Researcher: The binder covers a mostly helical face of acylphosphatase from Methanomicrobiales, where exposed hydrophobic side chains lie among charged ones.

The target sequence is: MAIKRSRVIAEGRVQGVGYRMFVRDLAAMYHLNGWVKNCTDGTVEVVIEGEEESVNEMIEAMYARDSYVIRVDRLITKKETPIGDTGFEIRR

The starting design, a 90-residue minibinder, is: PSLIEQLSPILSREVLNVLAKQQRMVELDPEHSREFKKIVRDFIREVRRRGADRMTDDQKIELIHQAFKRIGKLMNSFKRKMRALGLLPR

Here is the predicted structure of the unmutated complex.
């Protein structure tokens, strides 16, 4: 089982629409650790770490394609060296 | 309403859609499908016992988080089995 860490920037209508809660729920469903926060530039920054296929699947789900309220225009991903995060939190 | 749809009082449509996809995936394996349904039924029972309208936001968040931890472990187990059988890419 390969461990992957990804940093993801979500652009679009992603603040004030429940996206951080959606991301936290996805992380639990995929058994991934990390965090999510709103950025001052209107984007949402997400870090997820865990089993590689689960990370890849969660990133695809983060597009929220079935949402009428959340609109993700772009996900920008960057692979990082795993650091052994535990748990998942919503950061301020 | 379907089993998963009974969670609509506390889960967003987007999360319900992800759960529905996961449920369809585990149908490939009857053992994991039965356990998935058990986790969802246990979750529904606890939501009804506590009352969606009576729970604070923090109580809902924690209840949801605990249920989804169980789902995540099950989905990892399912995927490992499917990869071992050659039914999913490694």
């Amino acid at each position: 089982m390969a461990i992957k860490r990804s940093r993801v920037i979500a652009e679009g209508r992603v603040q004030g629409v429940g996206y951080r809660m959606f991301v936290r729920d996805l992380a639990a469903m995929y058994h991934l650790n990390g965090w999510v926060k709103n950025c001052t530039d209107g984007t949402v920054e997400v870090v997820i770490e865990g089993e590689e296929e689960s990370v890849n699947e969660m990133i695809e789900a983060m597009y929220a394609r079935d949402s009428y309220v959340i609109r993700v225009d772009r996900l920008i991903t960057k692979k990082e060296t795993p650091i052994g995060d535990t748990g998942f939190e919503i950061r301020r | 309403p379907s089993l998963i749809e009974q969670l609509s009082p506390i889960l967003s449509r987007e999360v319900l859609n992800v759960l529905a996809k996961q449920q369809r995936m585990v149908e490939l394996d009857p053992e994991h499908s039965r356990e998935f349904k058990k986790i969802v039924r246990d979750f529904i029972r606890e939501v009804r016992r506590r009352g969606a309208d009576r729970m604070t936001d923090d109580q809902k968040i924690e209840l949801i988080h605990q249920a989804f931890k169980r789902i995540g472990k099950l989905m990892n187990s399912f995927k490992r089995k499917m990869r071992a059988l050659g039914l999913l890419p490694r």

How do they meet?

Modeller: All structures and outcomes here are computed, so each statement about binding is a prediction from a modelled interface, not a measurement. On binder helix 2, Glu14, Val15, Val18 and Leu19 cover target Phe22, Asp25 and Met29, and Glu14 hydrogen-bonds to target Ser67. On binder helix 4, Ile61 meets target Arg24, Phe68 rests on target Ala28 and Met29, and Lys79 forms a salt bridge with target Glu57. Each mutant is compared with the parent sequence, the best design up to that point.

Researcher: What does Ile64Val/Lys69Arg do to the binder?

Modeller: It is disfavored by the calculation. On helix 4, Ile64 only grazes target Asp25, and Lys69 target Ala28. Both mutations are conservative, yet the mutant has no reliable placement, which those light contacts do not explain.

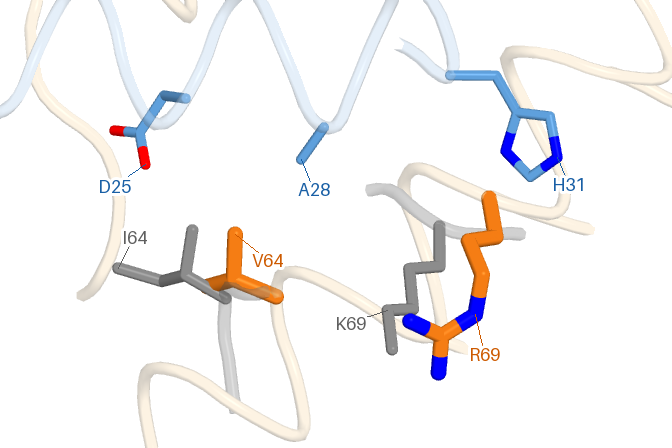
Ile64Val/Lys69Arg, with old side chains gray, new ones orange, and target Asp25, Ala28 and His31 blue. The close-ups each come from a single predicted structure, whose polar contacts are dashed; some don't hold up in repeat predictions, and the text doesn't count them.

Researcher: And Phe43Leu?

Modeller: Predicted affinity is higher, and this becomes the parent sequence. Neither side chain at this helix 3 position keeps contact with the target, but binder Arg83 gains a salt bridge to target Glu53. The smaller leucine may act indirectly, changing how the binder's helices settle together.

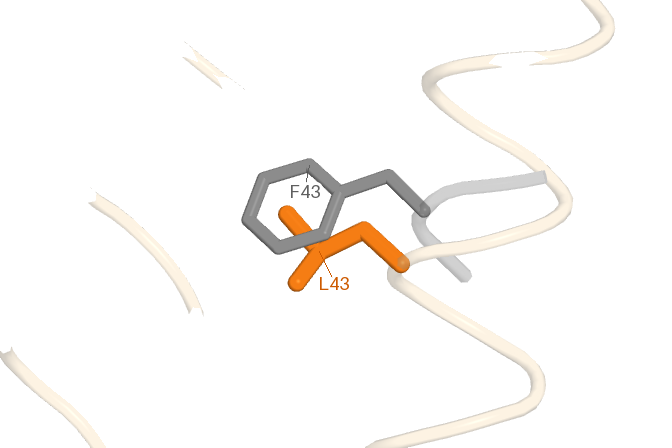
Phe43Leu, with no target residue near enough to draw.

Researcher: How does Ile61Trp/Gly72Ile fare?

Modeller: It is predicted to bind more weakly. Both helix 4 positions go from glancing contacts to fuller ones: Trp61 lies against target Arg24 and Ala28 and hydrogen-bonds to the Arg24 backbone, while Ile72 meets target Tyr30. However, the binder shifts, and its Phe68 leaves target Asp25. The added bulk may compromise the wider fit.

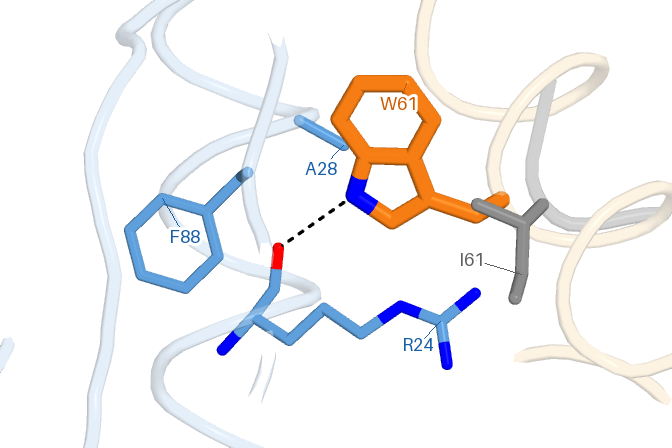
Ile61Trp near target Arg24, Ala28 and Phe88, with the old binder laid onto the new pose.

Researcher: What about Phe68Glu?

Modeller: The modelled interaction gets much weaker. Phe68 lies against target Asp25 and Met29, whereas the mutant finds no convincing pose. Glutamate probably both uncovers the methionine and brings a negative charge beside the aspartate.

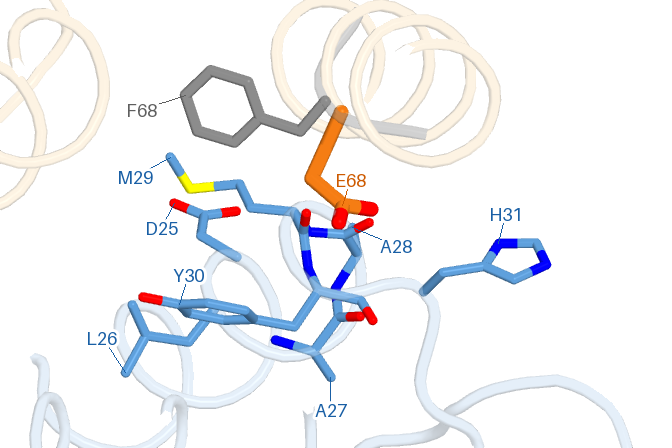
Phe68Glu laid onto the earlier pose, beside target residues Asp25 through His31.

Researcher: What happens with Arg13Leu?

Modeller: Predicted affinity is far lower. Arg13, on helix 2, just brushes target Asp66, and with leucine the binder cannot be placed reliably. A positive charge near that acidic loop residue may matter more than the sparse contact suggests.

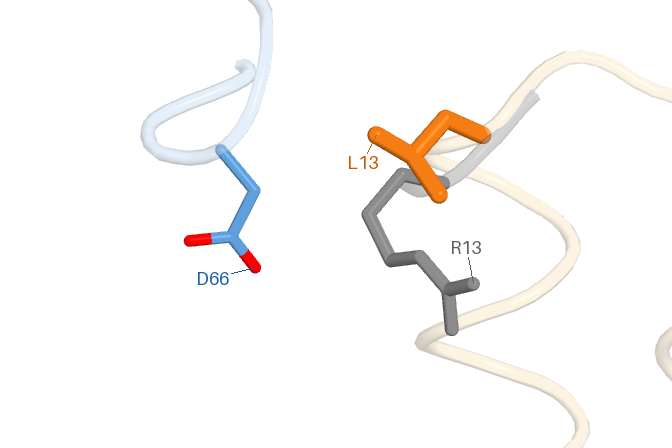
Arg13Leu beside target Asp66.

Researcher: And Asn76Phe?

Modeller: It is predicted to boost binding greatly and is carried forward. Asn76, on helix 4, skims target His31 and Glu51, while phenylalanine settles against His31. Its larger side chain plausibly covers more of the histidine ring.

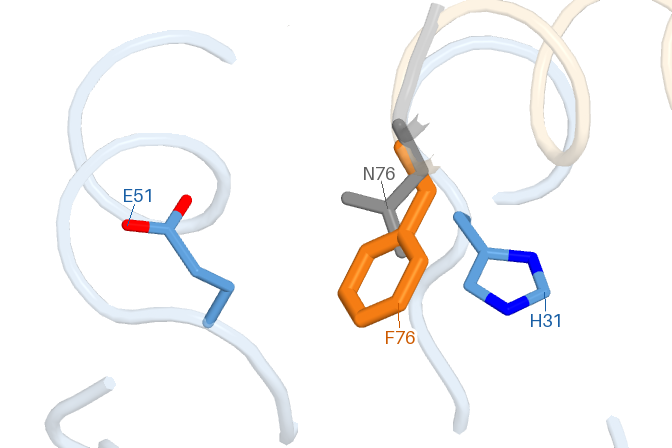
Asn76Phe beside target His31 and Glu51.

Researcher: How does His65Asn/Lys73His compare?

Modeller: The calculation strongly disfavors it. On helix 4, His73 sits closer against target His31 than lysine does, but position 65 trades packing on target Arg24 for a light touch on Ala28. Binder helix 2 rearranges its packing, and its Asn17 and Gln22 lose hydrogen bonds to target Asp66 and the Met29 backbone. The losses may outweigh the gains, though neither mutation can be singled out.

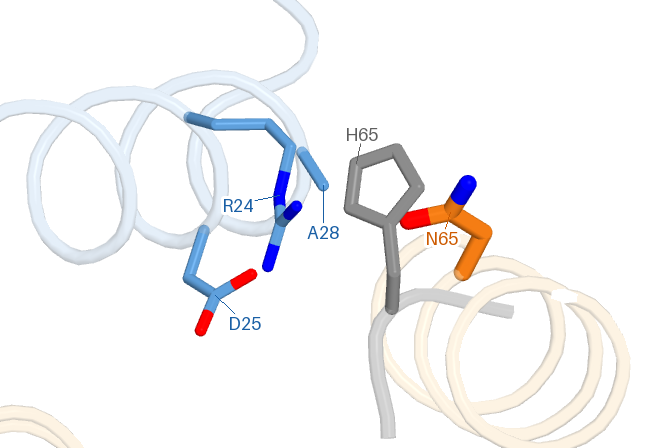
His65Asn beside target Arg24, Asp25 and Ala28.

Researcher: What does Phe76Thr do?

Modeller: It is predicted to diminish binding sharply. Threonine hardly reaches target His31, and binder Glu62 loses its salt bridge with target Arg24. This fits the idea that position 76 needs size to cover the histidine.

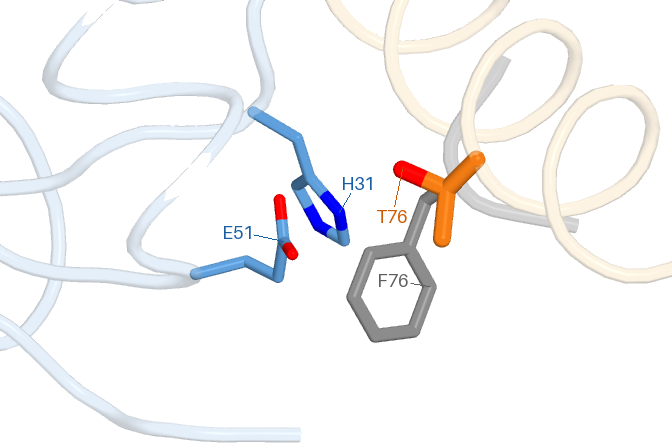
Phe76Thr beside target His31 and Glu51.

Researcher: And Gly72Asn?

Modeller: Predicted affinity is much lower. Gly72 lightly touches target Ala28, Met29 and His31, and asparagine leaves no dependable pose. Having no side chain here probably lets helix 4 approach the target closely.

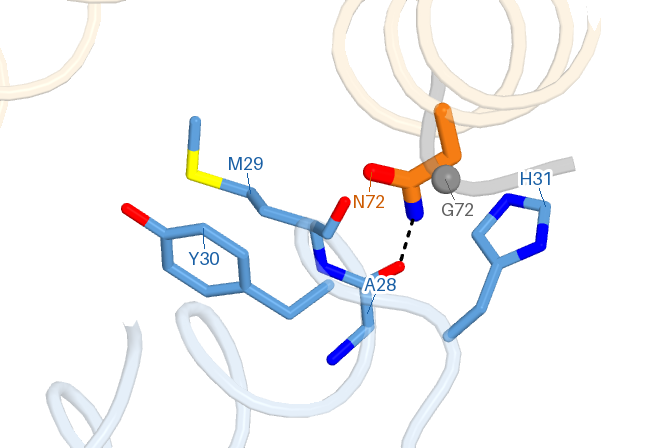
Gly72Asn beside target Ala28, Met29, Tyr30 and His31.

Researcher: What about Lys69Ile?

Modeller: This mutant is predicted to bind far more weakly. Either side chain only grazes target Ala28, so the local contacts explain little. Farther along the helix, binder Lys79 loses a hydrogen bond to target Ser54, suggesting an indirect effect.

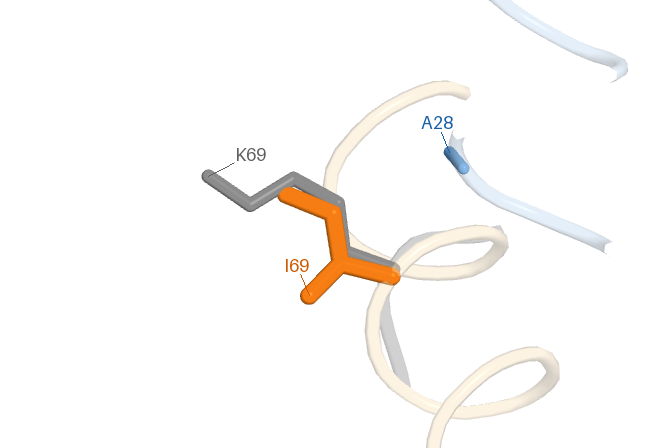
Lys69Ile beside target Ala28.

Researcher: How does Leu74Val/Phe76Asn fare?

Modeller: The modelled interaction gets far weaker. Position 74, on helix 4, has no lasting target contact with either residue. Asn76 does rest against target His31 here, so contact alone seems insufficient. Losing the large ring is a likely cause, given the earlier comparison at 76, but valine may contribute.

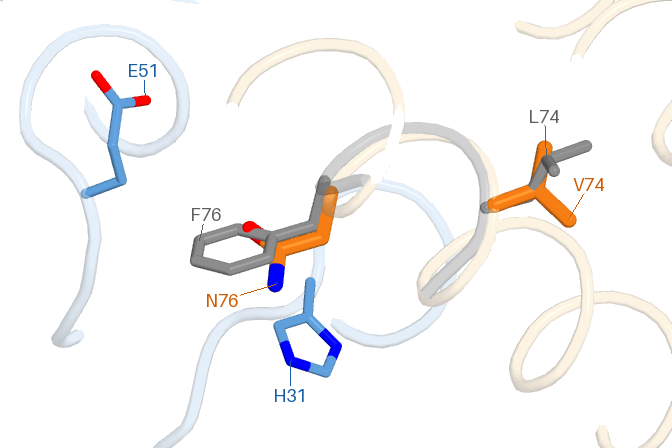
Leu74Val/Phe76Asn with target His31 and Glu51.

Researcher: And His65Gln?

Modeller: It is strongly disfavored by the calculation. Glutamine keeps the packing on target Arg24 and adds a hydrogen bond to target Asp25, with some new packing elsewhere. Yet binder Val18 leaves target Tyr30, binder Gln22 loses its bond to the target Met29 backbone, and binder Glu62 loses its bridge to target Arg24. Both replacements at 65 accompany disturbances in helix 2, so histidine may help both helices fit at once.

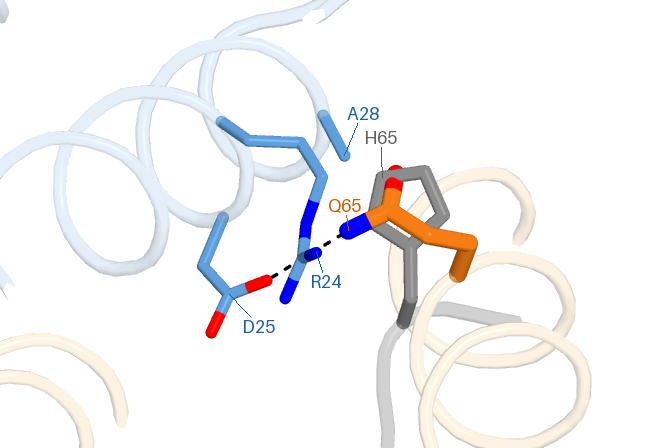
His65Gln beside target Arg24, Asp25 and Ala28.

Researcher: What happens with Met75Ser?

Modeller: Predicted affinity is far lower. Met75, on helix 4, brushes target Met29; serine makes no steady contact, and the binder adopts a different pose. The longer, hydrophobic methionine may support the binding arrangement despite touching little.

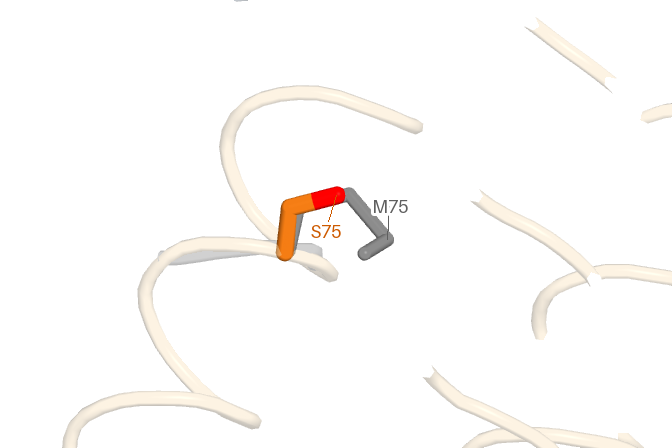
Met75Ser, with the old binder laid onto the new pose and no target residue near enough to draw.

Researcher: What about Val15Arg/Lys73Arg?

Modeller: The modelled interaction gets stronger, and both mutations enter the parent sequence. Val15 lies against target Phe22 and Met29; arginine keeps the Phe22 contact and forms a salt bridge with target Asp25. Its hydrocarbon stem and charged tip suit that mixed patch. Position 73 still only skims target His31, so Arg15 looks the likelier contributor, but no mutant separates them.

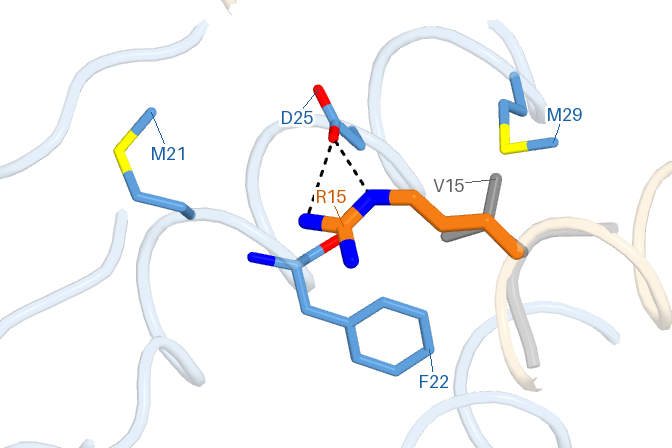
Val15Arg beside target Met21, Phe22, Asp25 and Met29.

Researcher: And Gln22Pro/Phe68Met?

Modeller: It is predicted to diminish binding. Met68 keeps the packing on target Asp25 and Met29, but proline loses the hydrogen bond to the Met29 backbone and may distort helix 2. Binder Arg13 and Asn17 gain bonds to target Tyr68 and Arg65, while binder Leu19, Phe76 and Lys79 lose contacts with target Met29, Met1 and Glu51, respectively. Either mutation could be responsible.

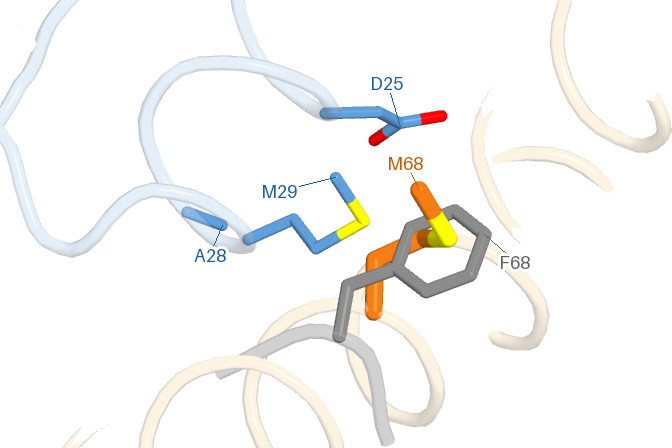
Phe68Met beside target Asp25, Ala28 and Met29.

Researcher: How does Lys69Val/Gly72His compare?

Modeller: It is predicted to bind much more weakly. Light contacts with target Ala28 through His31 give way to an uncertain placement. Crowding at 72 would fit the other glycine replacements, though every mutant lacking Lys69 is also disfavored.

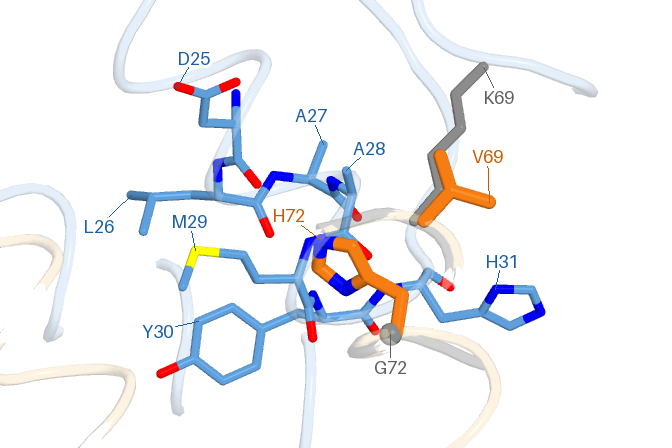
Lys69Val/Gly72His laid onto the earlier pose, beside target residues Asp25 through His31.

Researcher: What does Arg80Met do?

Modeller: Predicted affinity is about the same, and the parent sequence stays. Arg80, on helix 4, has no persistent target contact, and methionine only grazes target Met1, suggesting a peripheral position.

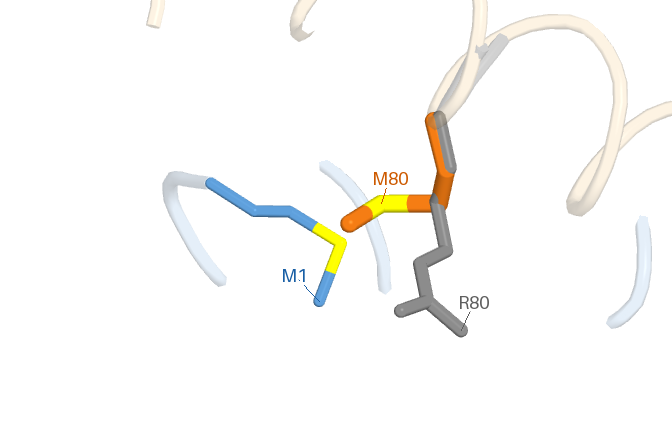
Arg80Met beside target Met1.

Researcher: And Glu14Asp/Phe76Arg?

Modeller: The modelled interaction is essentially unchanged, so neither mutation is kept. Glu14 rests on target Phe22 and Ser67. Aspartate keeps Phe22, meets target Ala64 and Asp66, and hydrogen-bonds to the target backbone from Arg65 to Ser67, but sits near the like charge of Asp66. Arg76 loses target Met1 yet still covers His31, perhaps because it too is large. Gains and losses may cancel.

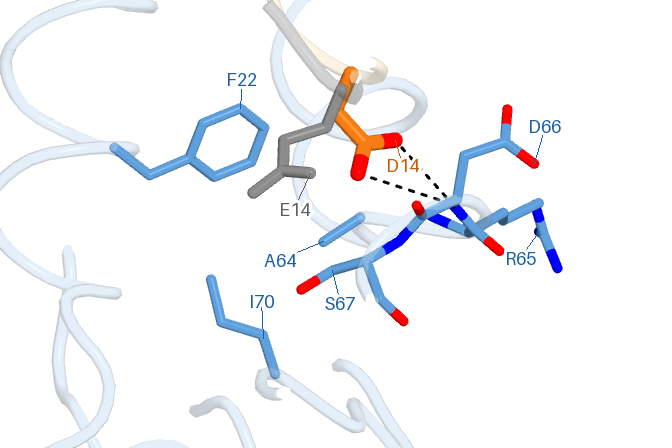
Glu14Asp beside target Phe22, Ala64, Arg65, Asp66, Ser67 and Ile70.

Researcher: Which design is best overall?

Modeller: The one carrying Val15Arg/Phe43Leu/Lys73Arg/Asn76Phe. It is predicted to bind far more tightly than the start, with a confidently modelled interface.

Its sequence is: PSLIEQLSPILSRERLNVLAKQQRMVELDPEHSREFKKIVRDLIREVRRRGADRMTDDQKIELIHQAFKRIGRLMFSFKRKMRALGLLPR

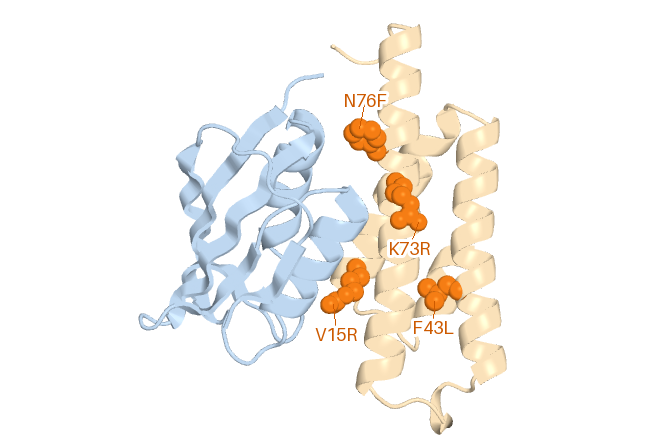
The final complex, with the target pale blue, the binder pale orange and side chains that differ from the start as orange spheres.

Researcher: What does this target want from a binder?

Modeller: The predictions favor a hydrophobic center with complementary charges around it. Binder Val18, Leu19 and Phe68 cover target Met29, Gly72 appears to leave room for close approach, and a large residue at 76, with phenylalanine best supported, covers target His31. On binder helix 2, they favor Arg15 across target Phe22 and Asp25, Arg13 and Asn17 by target Asp66, and Gln22 bonding to the target Met29 backbone. On helix 4, binder Glu62 and His65 engage target Arg24, while binder Lys79 and Arg83 face the target's acidic Glu51, Glu53 and Glu57.

They disfavor an acid at binder position 68, added bulk at 72 and small polar residues at 76, along with the replacements seen for Arg13, His65, Lys69 and Met75. A lightly touching residue may still matter, and a new local hydrogen bond is worth judging against what the rest of the interface loses.